The binder covers a mixed surface of helices, strands and loops on its target, an acetyltransferase (ribosomal protein N-acetylase) from Pseudomonadota. Acidic and basic side chains lie there among aromatic and aliphatic ones. The binder is a minibinder of 66 residues. Nothing here was tested in an assay; every structure and every effect on binding is a model's prediction.

Target sequence: MIPILETERLILRGHREDDFEALHEVWTQPVVYQYISGQPSTRERSWGRLLQYIGMWHAIGYGFWALEEKASGRYIGDVGFANFNREIEPPFGDTPEMGWVLSEAIHGKGYGNEALGKMLEWGAGFFKADSARCIISPENIASRRIAEKNGFRKIAETTYTGEPVWLHERLFER

Starting binder sequence: GREELLEAYREIIERFLEENPGGFAEAFKWLEEERDKLTPEERLELKNLIRAARREYEGDPYPPFF

Predicted starting complex, target first:
Amino acid sequence: MIPILETERLILRGHREDDFEALHEVWTQPVVYQYISGQPSTRERSWGRLLQYIGMWHAIGYGFWALEEKASGRYIGDVGFANFNREIEPPFGDTPEMGWVLSEAIHGKGYGNEALGKMLEWGAGFFKADSARCIISPENIASRRIAEKNGFRKIAETTYTGEPVWLHERLFER
Amino acid sequence: GREELLEAYREIIERFLEENPGGFAEAFKWLEEERDKLTPEERLELKNLIRAARREYEGDPYPPFF
């Protein structure tokens, strides 16, 4: 069963097939794709992403949530924990990776901090691992600030697939 | 100005990749060494140029960074 998390303004729930159009719309926003691929997502890639978001929960017991704004009922991003089996140094081992993608429409409302706080609280109760990590492009200043505000600290400047990336880590509060 | 500087960087990267097929890691490394000469926005544009070339050469590979 996929847990449902709730904050003052947000619902974090499992993805459904009918989230497709909203998920795709988010992944065609420049503020989303410019730090990742540099091009808007195709429908085929968005469909694969949706299936991955649904399937990971069933395969390994954790994954990404659909982020829903309570006031509007709208899909406004995706956030969660993952195991992408990255070939990266230092290796993740059993440490979960944390990620977040937020629609431009809700930037500046504090939703990133609100979602990440709730996710970290849940993760502290769920994972045996002592910490979570995230990988951030050095140019993505907004994501770096969100990570740092939520207690992540840079632990390495490394490479992934030949690209420089910054690896951040945060101990779970238990 | 800044646009002429950015175009010079594009040409260097494109020429390097023409002369060194598959040399994407080296292109990213060189761009990182130049990072103090470029704004974050300029660096991102140039990184996406390399990513686009890699995508054509290798295909789309993997989960996004966050």

Each step applies swaps chosen by a script to the parent sequence, meaning the best binder so far, and is judged against that parent.

Step 1 makes Leu44Val in helix 3 and Asp60Glu in the binder's C-terminal loop, and the predicted verdict is improved binding. The starting binder has no reliable placement on the target, whereas this variant settles into one. Val44 rests against target Gln34, Tyr35 and Glu139, and Glu60 lies against target Arg45. The smaller valine may fit better, and the longer glutamate may reach the arginine more easily, but their contributions cannot be separated. Both swaps enter the parent sequence.

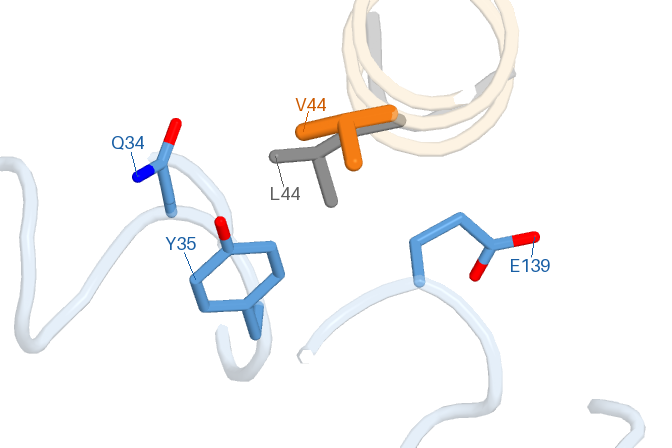
Leu44Val is shown with the old side chain in gray, the new one in orange, and target Gln34, Tyr35 and Glu139 in blue. These views use one predicted model apiece and draw its polar contacts as dashes; some don't hold up in repeat predictions, and the text doesn't count them.

Step 2 combines Asn48Thr, Arg51His and Phe65Trp, and the computed effect on binding is strongly negative. In the parent's helix 3, Asn48 hydrogen-bonds to the backbone of target Gln34, while Arg51 bonds to the backbone of target Gln34, Tyr35 and Ile36 and forms a salt bridge with target Glu163. In the loop, Phe65 sits against target Ile135, Tyr160, Glu163 and Val165. The variant cannot be placed reliably, plausibly in part because histidine lacks arginine's reach and dependable charge. The parent sequence stays.

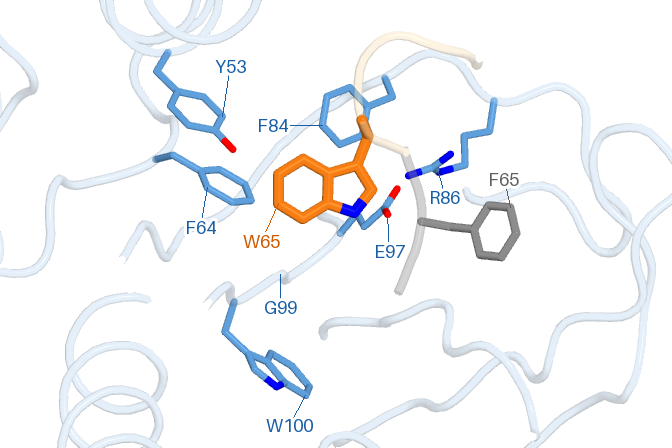
Phe65Trp is laid onto the earlier design's pose, near target Phe84, Arg86 and Trp100.

In step 3, the loop swaps Pro63Thr and Phe65Asn are predicted to reduce affinity sharply. The parent's Pro63 touches target Phe84, and its backbone hydrogen-bonds to target Arg86. Threonine would loosen the loop, while asparagine removes a ring from largely hydrophobic surroundings. Either could explain why the variant has no well-defined position, and neither is kept.

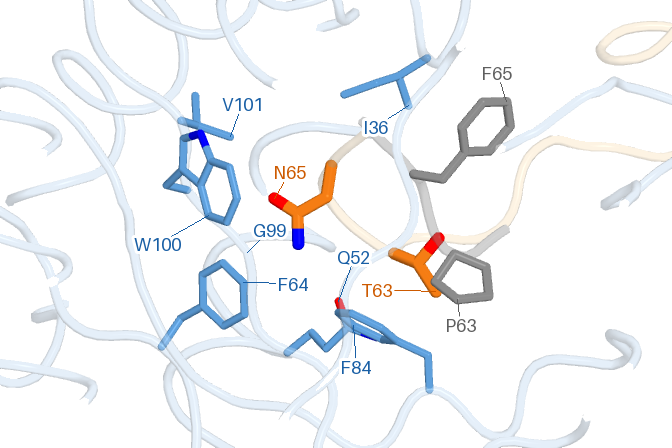
Phe65Asn and Pro63Thr are shown with target Ile36, Gln52, Phe84 and Trp100.

With Lys47Met and Tyr62Asp, in step 4, the modelled binder holds the target less firmly. Lys47 in helix 3 forms a salt bridge with target Glu139; methionine still touches that residue and adds target Pro164, but has no charge to offer. In the loop, Tyr62 hydrogen-bonds to target Gln52, whereas Asp62 contacts target Ser37 and pairs with target Arg45. The binder shifts, and its new contacts apparently fail to repay those lost. The parent sequence is retained.

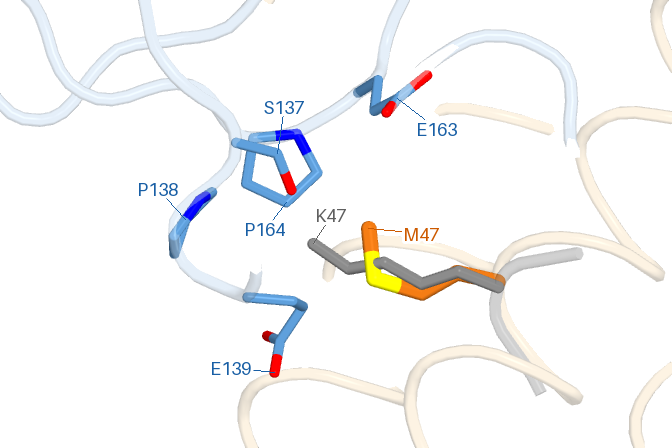
Lys47Met is shown with target Glu139, Glu163 and Pro164.

If Lys47Tyr and Arg51Met are made together, as in step 5, predicted binding goes down steeply. The swaps remove the positive charges that pair with target Glu139 and Glu163, and methionine's side chain cannot donate arginine's hydrogen bonds to the target backbone. The loss of these polar links is a likely reason that no credible complex emerges. The variant is discarded.

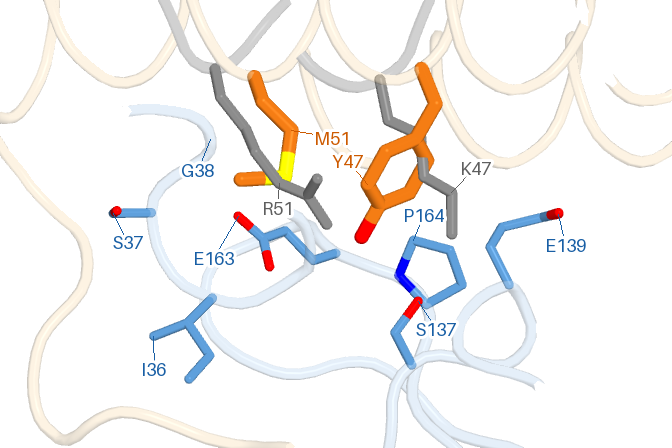
Arg51Met and Lys47Tyr are shown with target Ile36, Ser37, Glu139 and Glu163.

Step 6, with Arg51Tyr, Glu60Leu and Pro63Gly, is of interest because it severely impairs modelled binding. Tyrosine cannot reproduce the salt bridge to target Glu163, leucine removes a negative charge beside target Arg45, and glycine removes the ring that meets target Phe84. The variant has no dependable placement, so these explanations rest on the parent's contacts. Nothing is carried forward.

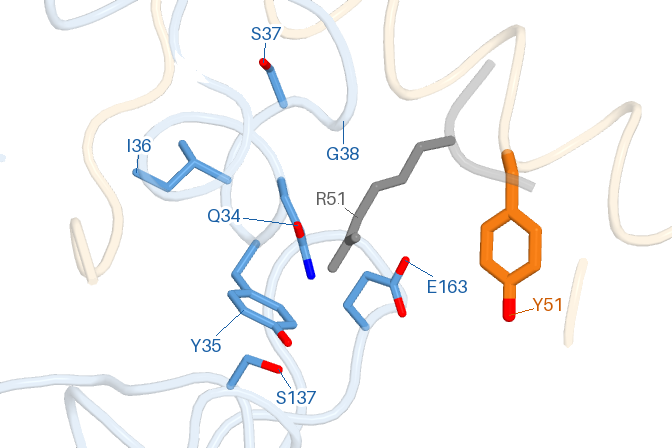
Arg51Tyr is shown with target Gln34, Tyr35, Ile36 and Glu163.

For Lys47Arg, Arg55Leu and Tyr62His, in step 7, the predicted verdict is greatly reduced binding. The parent's Arg55, in helix 3, hydrogen-bonds to target Gln39 and to the backbone of target Ser37, which a leucine side chain cannot do. His62 may fall short of target Gln52, and Arg47 keeps the charge facing target Glu139 but changes its geometry. With no trustworthy structure for the variant, the cause is unresolved. The parent sequence stands.

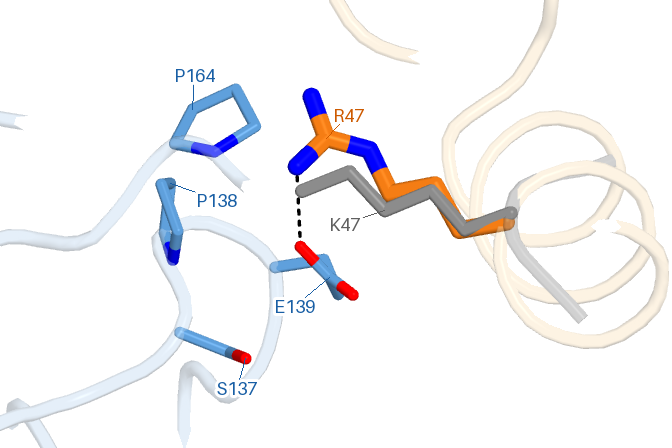
Lys47Arg is shown with target Ser137, Pro138, Glu139 and Pro164.

Step 8 pairs Val44Lys with Pro63Tyr, and the expected effect on binding is strongly negative. Lysine puts a long, charged chain where a compact valine meets target Gln34, Tyr35 and Glu139. Tyrosine adds bulk near target Phe84 and releases proline's constraint on the backbone. Crowding at either site could account for the binder's failure to settle, and both swaps are dropped.

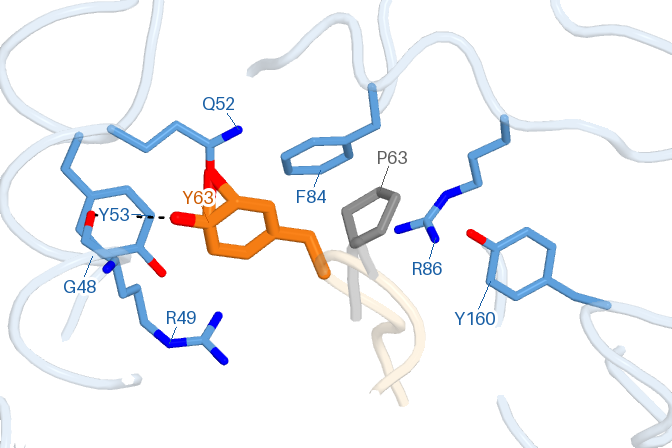
Pro63Tyr is shown with target Arg49, Gln52, Phe84 and Arg86.

In step 9, the swaps Arg51Phe, Pro61His and Phe65Ile greatly reduce computed affinity. Phenylalanine offers none of the polar bonding of Arg51, histidine replaces a loop proline that touches target Thr161, and isoleucine presents a smaller, branched surface to target Ile135 and Tyr160. No reliable binding mode remains, as with the earlier variants lacking Arg51. The parent sequence is unchanged.

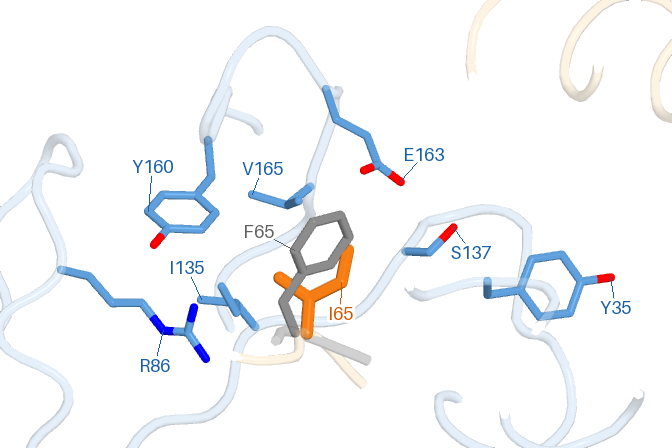
Phe65Ile is shown with target Ile135, Tyr160, Glu163 and Val165.

With Lys47Arg and Phe65Tyr, in step 10, the binder is predicted to hold the target far less firmly. Both swaps are conservative, yet its placement becomes uncertain. The broader arginine tip may fit poorly beside target Glu139, or the added hydroxyl may be hard to accommodate near target Ile135 and Val165. Preserving charge and aromatic character is evidently not enough, and the pair is rejected.

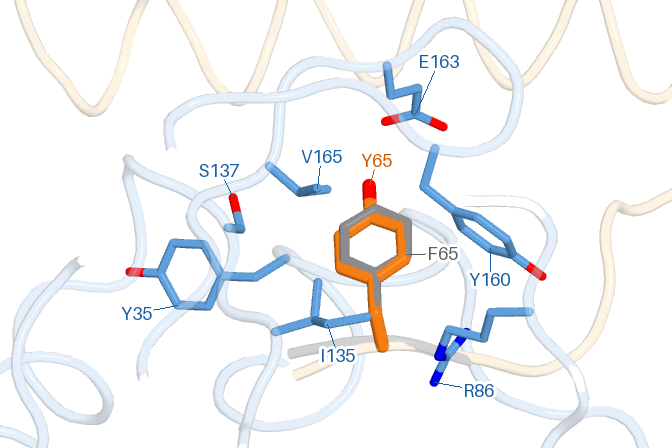
Phe65Tyr is shown with target Ile135, Tyr160, Glu163 and Val165.

If Glu32Tyr, Arg43Ala and Pro64Phe are introduced, as in step 11, predicted binding goes up. Glu32, in helix 2, sits close to the like charges of target Glu139 and Glu157. Tyr32 removes that repulsion, hydrogen-bonds to target Glu157 and Trp166, and lies against target Pro138 and Pro164. Ala43 in helix 3 gives up a salt bridge to target Glu139 but stays in contact. Position 64 in the loop trades a backbone hydrogen bond to target Arg86 for packing against target Arg49, and binder Glu60 gains a salt bridge with target Arg45. The tyrosine offers the most obvious explanation, although it is not tested alone. All three swaps join the parent sequence.

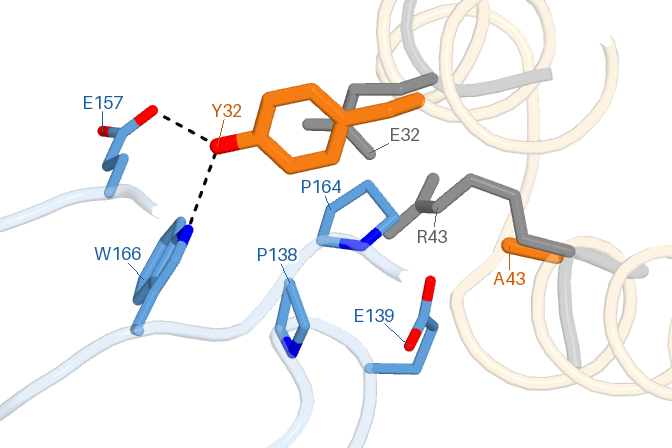
Glu32Tyr and Arg43Ala are shown with target Pro138, Glu139, Glu157, Pro164 and Trp166.

Step 12, with Phe28Thr and Lys47Asn, merits attention because it badly impairs computed binding. The parent's Phe28, in helix 2, covers target Glu163 and Pro164, and its Lys47 pairs with target Glu139. Both replacements are short and neutral, so they probably sacrifice packing and charge pairing together. The variant finds no convincing position and is set aside.

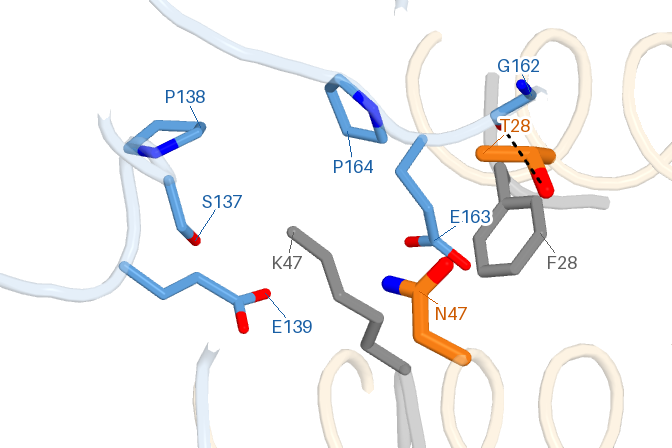
Phe28Thr and Lys47Asn are shown with target Glu139, Glu163 and Pro164.

Step 13 changes the end of the loop with Phe65Asn and Phe66Tyr, and the modelled verdict is reduced binding. In this parent, Phe65 only grazes the target, and Asn65 does likewise. Phe66 lies against target Arg49 and Phe84, whereas Tyr66 meets target Trp27, Phe64 and Phe84 and hydrogen-bonds to target Arg49 and Tyr53. These contacts do not explain the decline. The parent sequence stays.

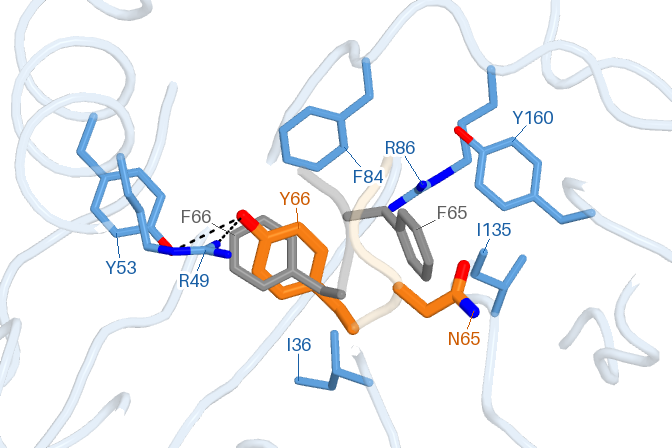
Phe66Tyr and Phe65Asn are shown with target Ile36, Arg49, Tyr53 and Phe84.

Step 14 combines Ala25Gly, Tyr32Glu and Val44Leu, and the predicted effect on binding is strongly negative. Two swaps restore starting residues, returning a negative charge near target Glu157 and a larger side chain beside target Tyr35. Ala25 only brushes target Gly162, but glycine could destabilize helix 2. Any of these may contribute to the loss of a defined binding mode, and none is kept.

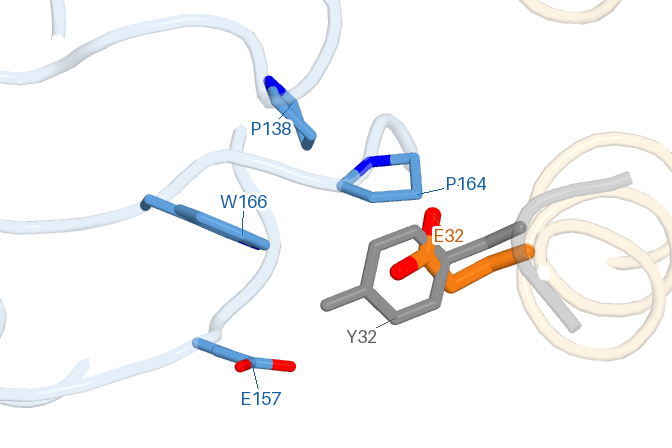
Tyr32Glu is shown with target Pro138, Glu157, Pro164 and Trp166.

In step 15, the swaps Phe28His, Val44Tyr and Pro63Met reduce predicted affinity. His28 keeps the contacts with target Glu163 and Pro164, and position 63 has no consistent partner before or after. Tyr44 adds hydrogen bonds to the backbone of target Gln34 and Tyr35, but binder Asn48 and Arg51 lose theirs to target Gln34. The large ring may therefore gain its contacts at its neighbors' expense. The parent sequence is retained.

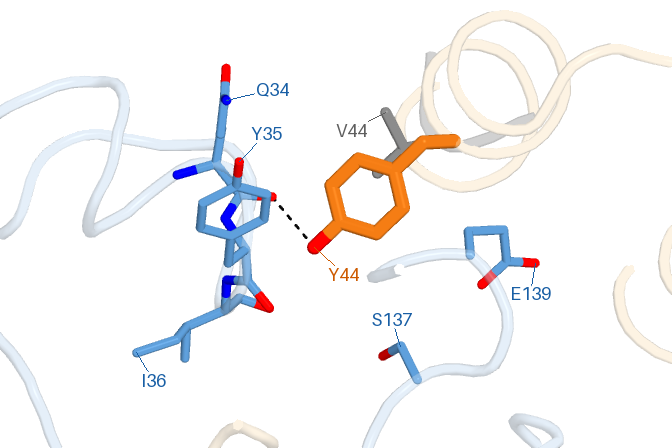
Val44Tyr is shown with target Gln34, Tyr35 and Glu139.

With Phe28Arg and Lys47His, in step 16, the binder is expected to hold the target much less firmly. Arginine might seem suited to target Glu163, but it replaces a ring that also covers target Pro164. Histidine, shorter than lysine and mostly neutral, is unlikely to sustain the salt bridge to target Glu139. The variant cannot be positioned with confidence and is discarded.

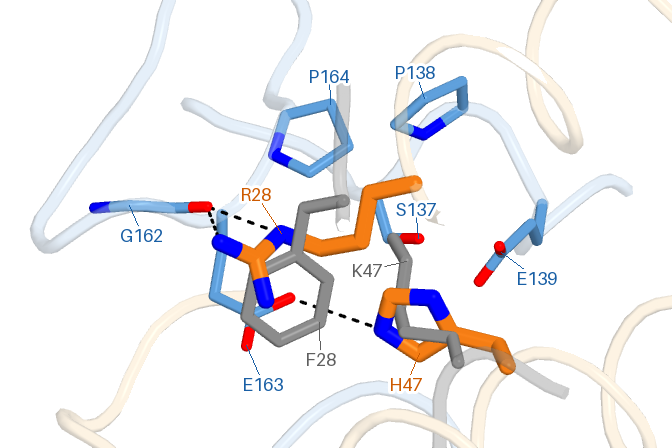
Phe28Arg and Lys47His are shown with target Glu139, Glu163 and Pro164.

If Ala25Lys, Phe28Tyr and Phe66Met are made, as in step 17, computed binding stays about the same. Lys25 makes fuller contact with target Gly162, and Tyr28 hydrogen-bonds to target Glu163 but leaves target Pro164. Position 66 moves from target Arg49 and Phe84 to target Ile36. Elsewhere, binder Arg54 loses a salt bridge to target Glu163, and binder Arg55 a hydrogen bond to target Gln39. Gains and losses appear to cancel, and the parent sequence stands.

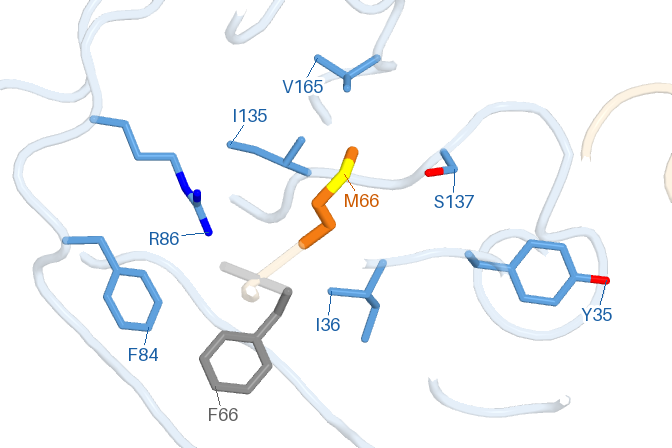
Phe66Met is shown with target Ile36, Phe84 and Ile135.

Step 18, with Arg55Phe and Phe66Leu, is of interest because it improves modelled binding. Phe55 gives up the hydrogen bonds to target Ser37 and Gln39 and only skims the latter. The binder shifts, and position 66 leaves target Arg49 and Phe84 to nestle against target Trp100 and Ile136. There the backbone of Leu66 hydrogen-bonds to the backbone of target Ile135 and to target Asn140. Binder Pro61 also gains contact with target Thr161, and the backbone of binder Phe64 bonds to target Arg86. A better-seated loop plausibly outweighs the lost bonds, though either swap could drive the shift. Both enter the parent sequence.

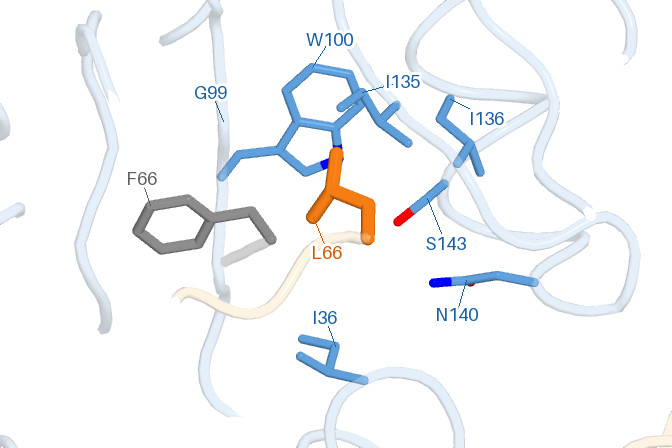
Phe66Leu is shown with the old binder laid onto the new pose, near target Trp100, Ile135, Ile136 and Asn140.

For Pro63Gly and Leu66Tyr, in step 19, the predicted verdict is greatly reduced binding. Gly63 loses proline's contacts with target Phe84 and Arg86 and merely grazes target Arg45. Tyr66 touches target Ile36, Ile135, Ile136 and Val165, but lacks leucine's backbone hydrogen bonds and its contact with target Trp100. Binder Pro61 and Phe65 also lose contacts, suggesting that added flexibility or bulk unseats the loop. The parent sequence is kept.

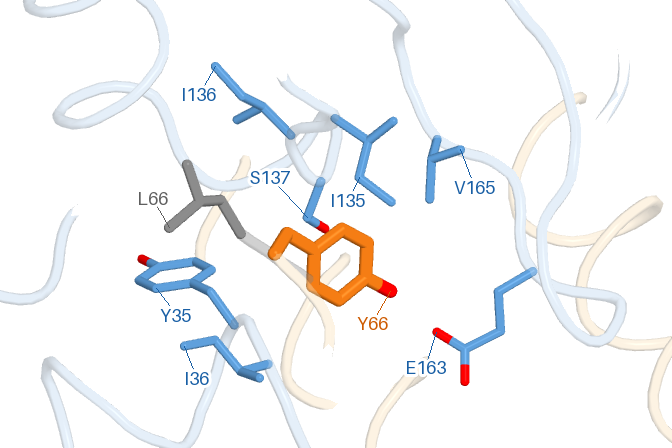
Leu66Tyr is shown with target Ile36, Ile135, Ile136 and Val165.

The best design overall is the product of step 18, carrying Glu32Tyr, Arg43Ala, Leu44Val, Arg55Phe, Asp60Glu, Pro64Phe and Phe66Leu. It is predicted to bind far better than the starting binder, and its interface is modelled with confidence.

Final binder sequence: GREELLEAYREIIERFLEENPGGFAEAFKWLYEERDKLTPEEAVELKNLIRAARFEYEGEPYPFFL

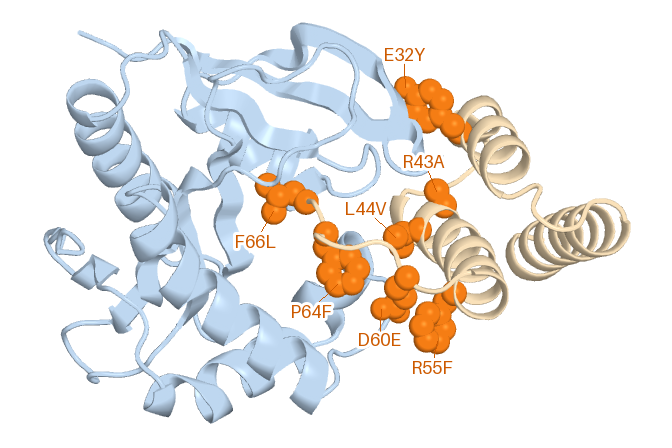
The whole final complex is shown with the target in pale blue, the binder in pale orange, and side chains that differ from the start as orange spheres.

The predictions favor a binder that engages this target through two helices and a terminal loop, although every preference is inferred from swaps made in groups. On helix 3, they favor positive side chains facing the acidic surface. Lys47 pairs with target Glu139 and Glu163, while Arg51 and Arg54 pair with target Glu163 and, like binder Asn48, hydrogen-bond to the target backbone. Position 44 suits a compact valine against target Tyr35. Charge is not needed everywhere, since the binder's arginines at 43 and 55 are both replaced in improved designs.

On helix 2, the predictions favor aromatic rings: phenylalanine, or perhaps tyrosine, at 28 beside target Glu163, and tyrosine at 32, where it can bond to target Glu157 and Trp166. In the loop, they favor Glu60 opposite target Arg45, Tyr62 bonding to target Gln52, and a rigid Pro63 against target Phe84. A hydrophobic run of Phe64, Phe65 and Leu66 completes the binder, with its final backbone bonded to the target strand at Ile135.

The predictions argue against an acidic residue at binder position 32, larger side chains at 44, nonaromatic ones at 28, and tyrosine at 66. They also discourage replacing binder Lys47, Arg51, Pro63 or Phe65, since every variant that alters one of them is predicted to bind less well, even when the swaps are chemically conservative.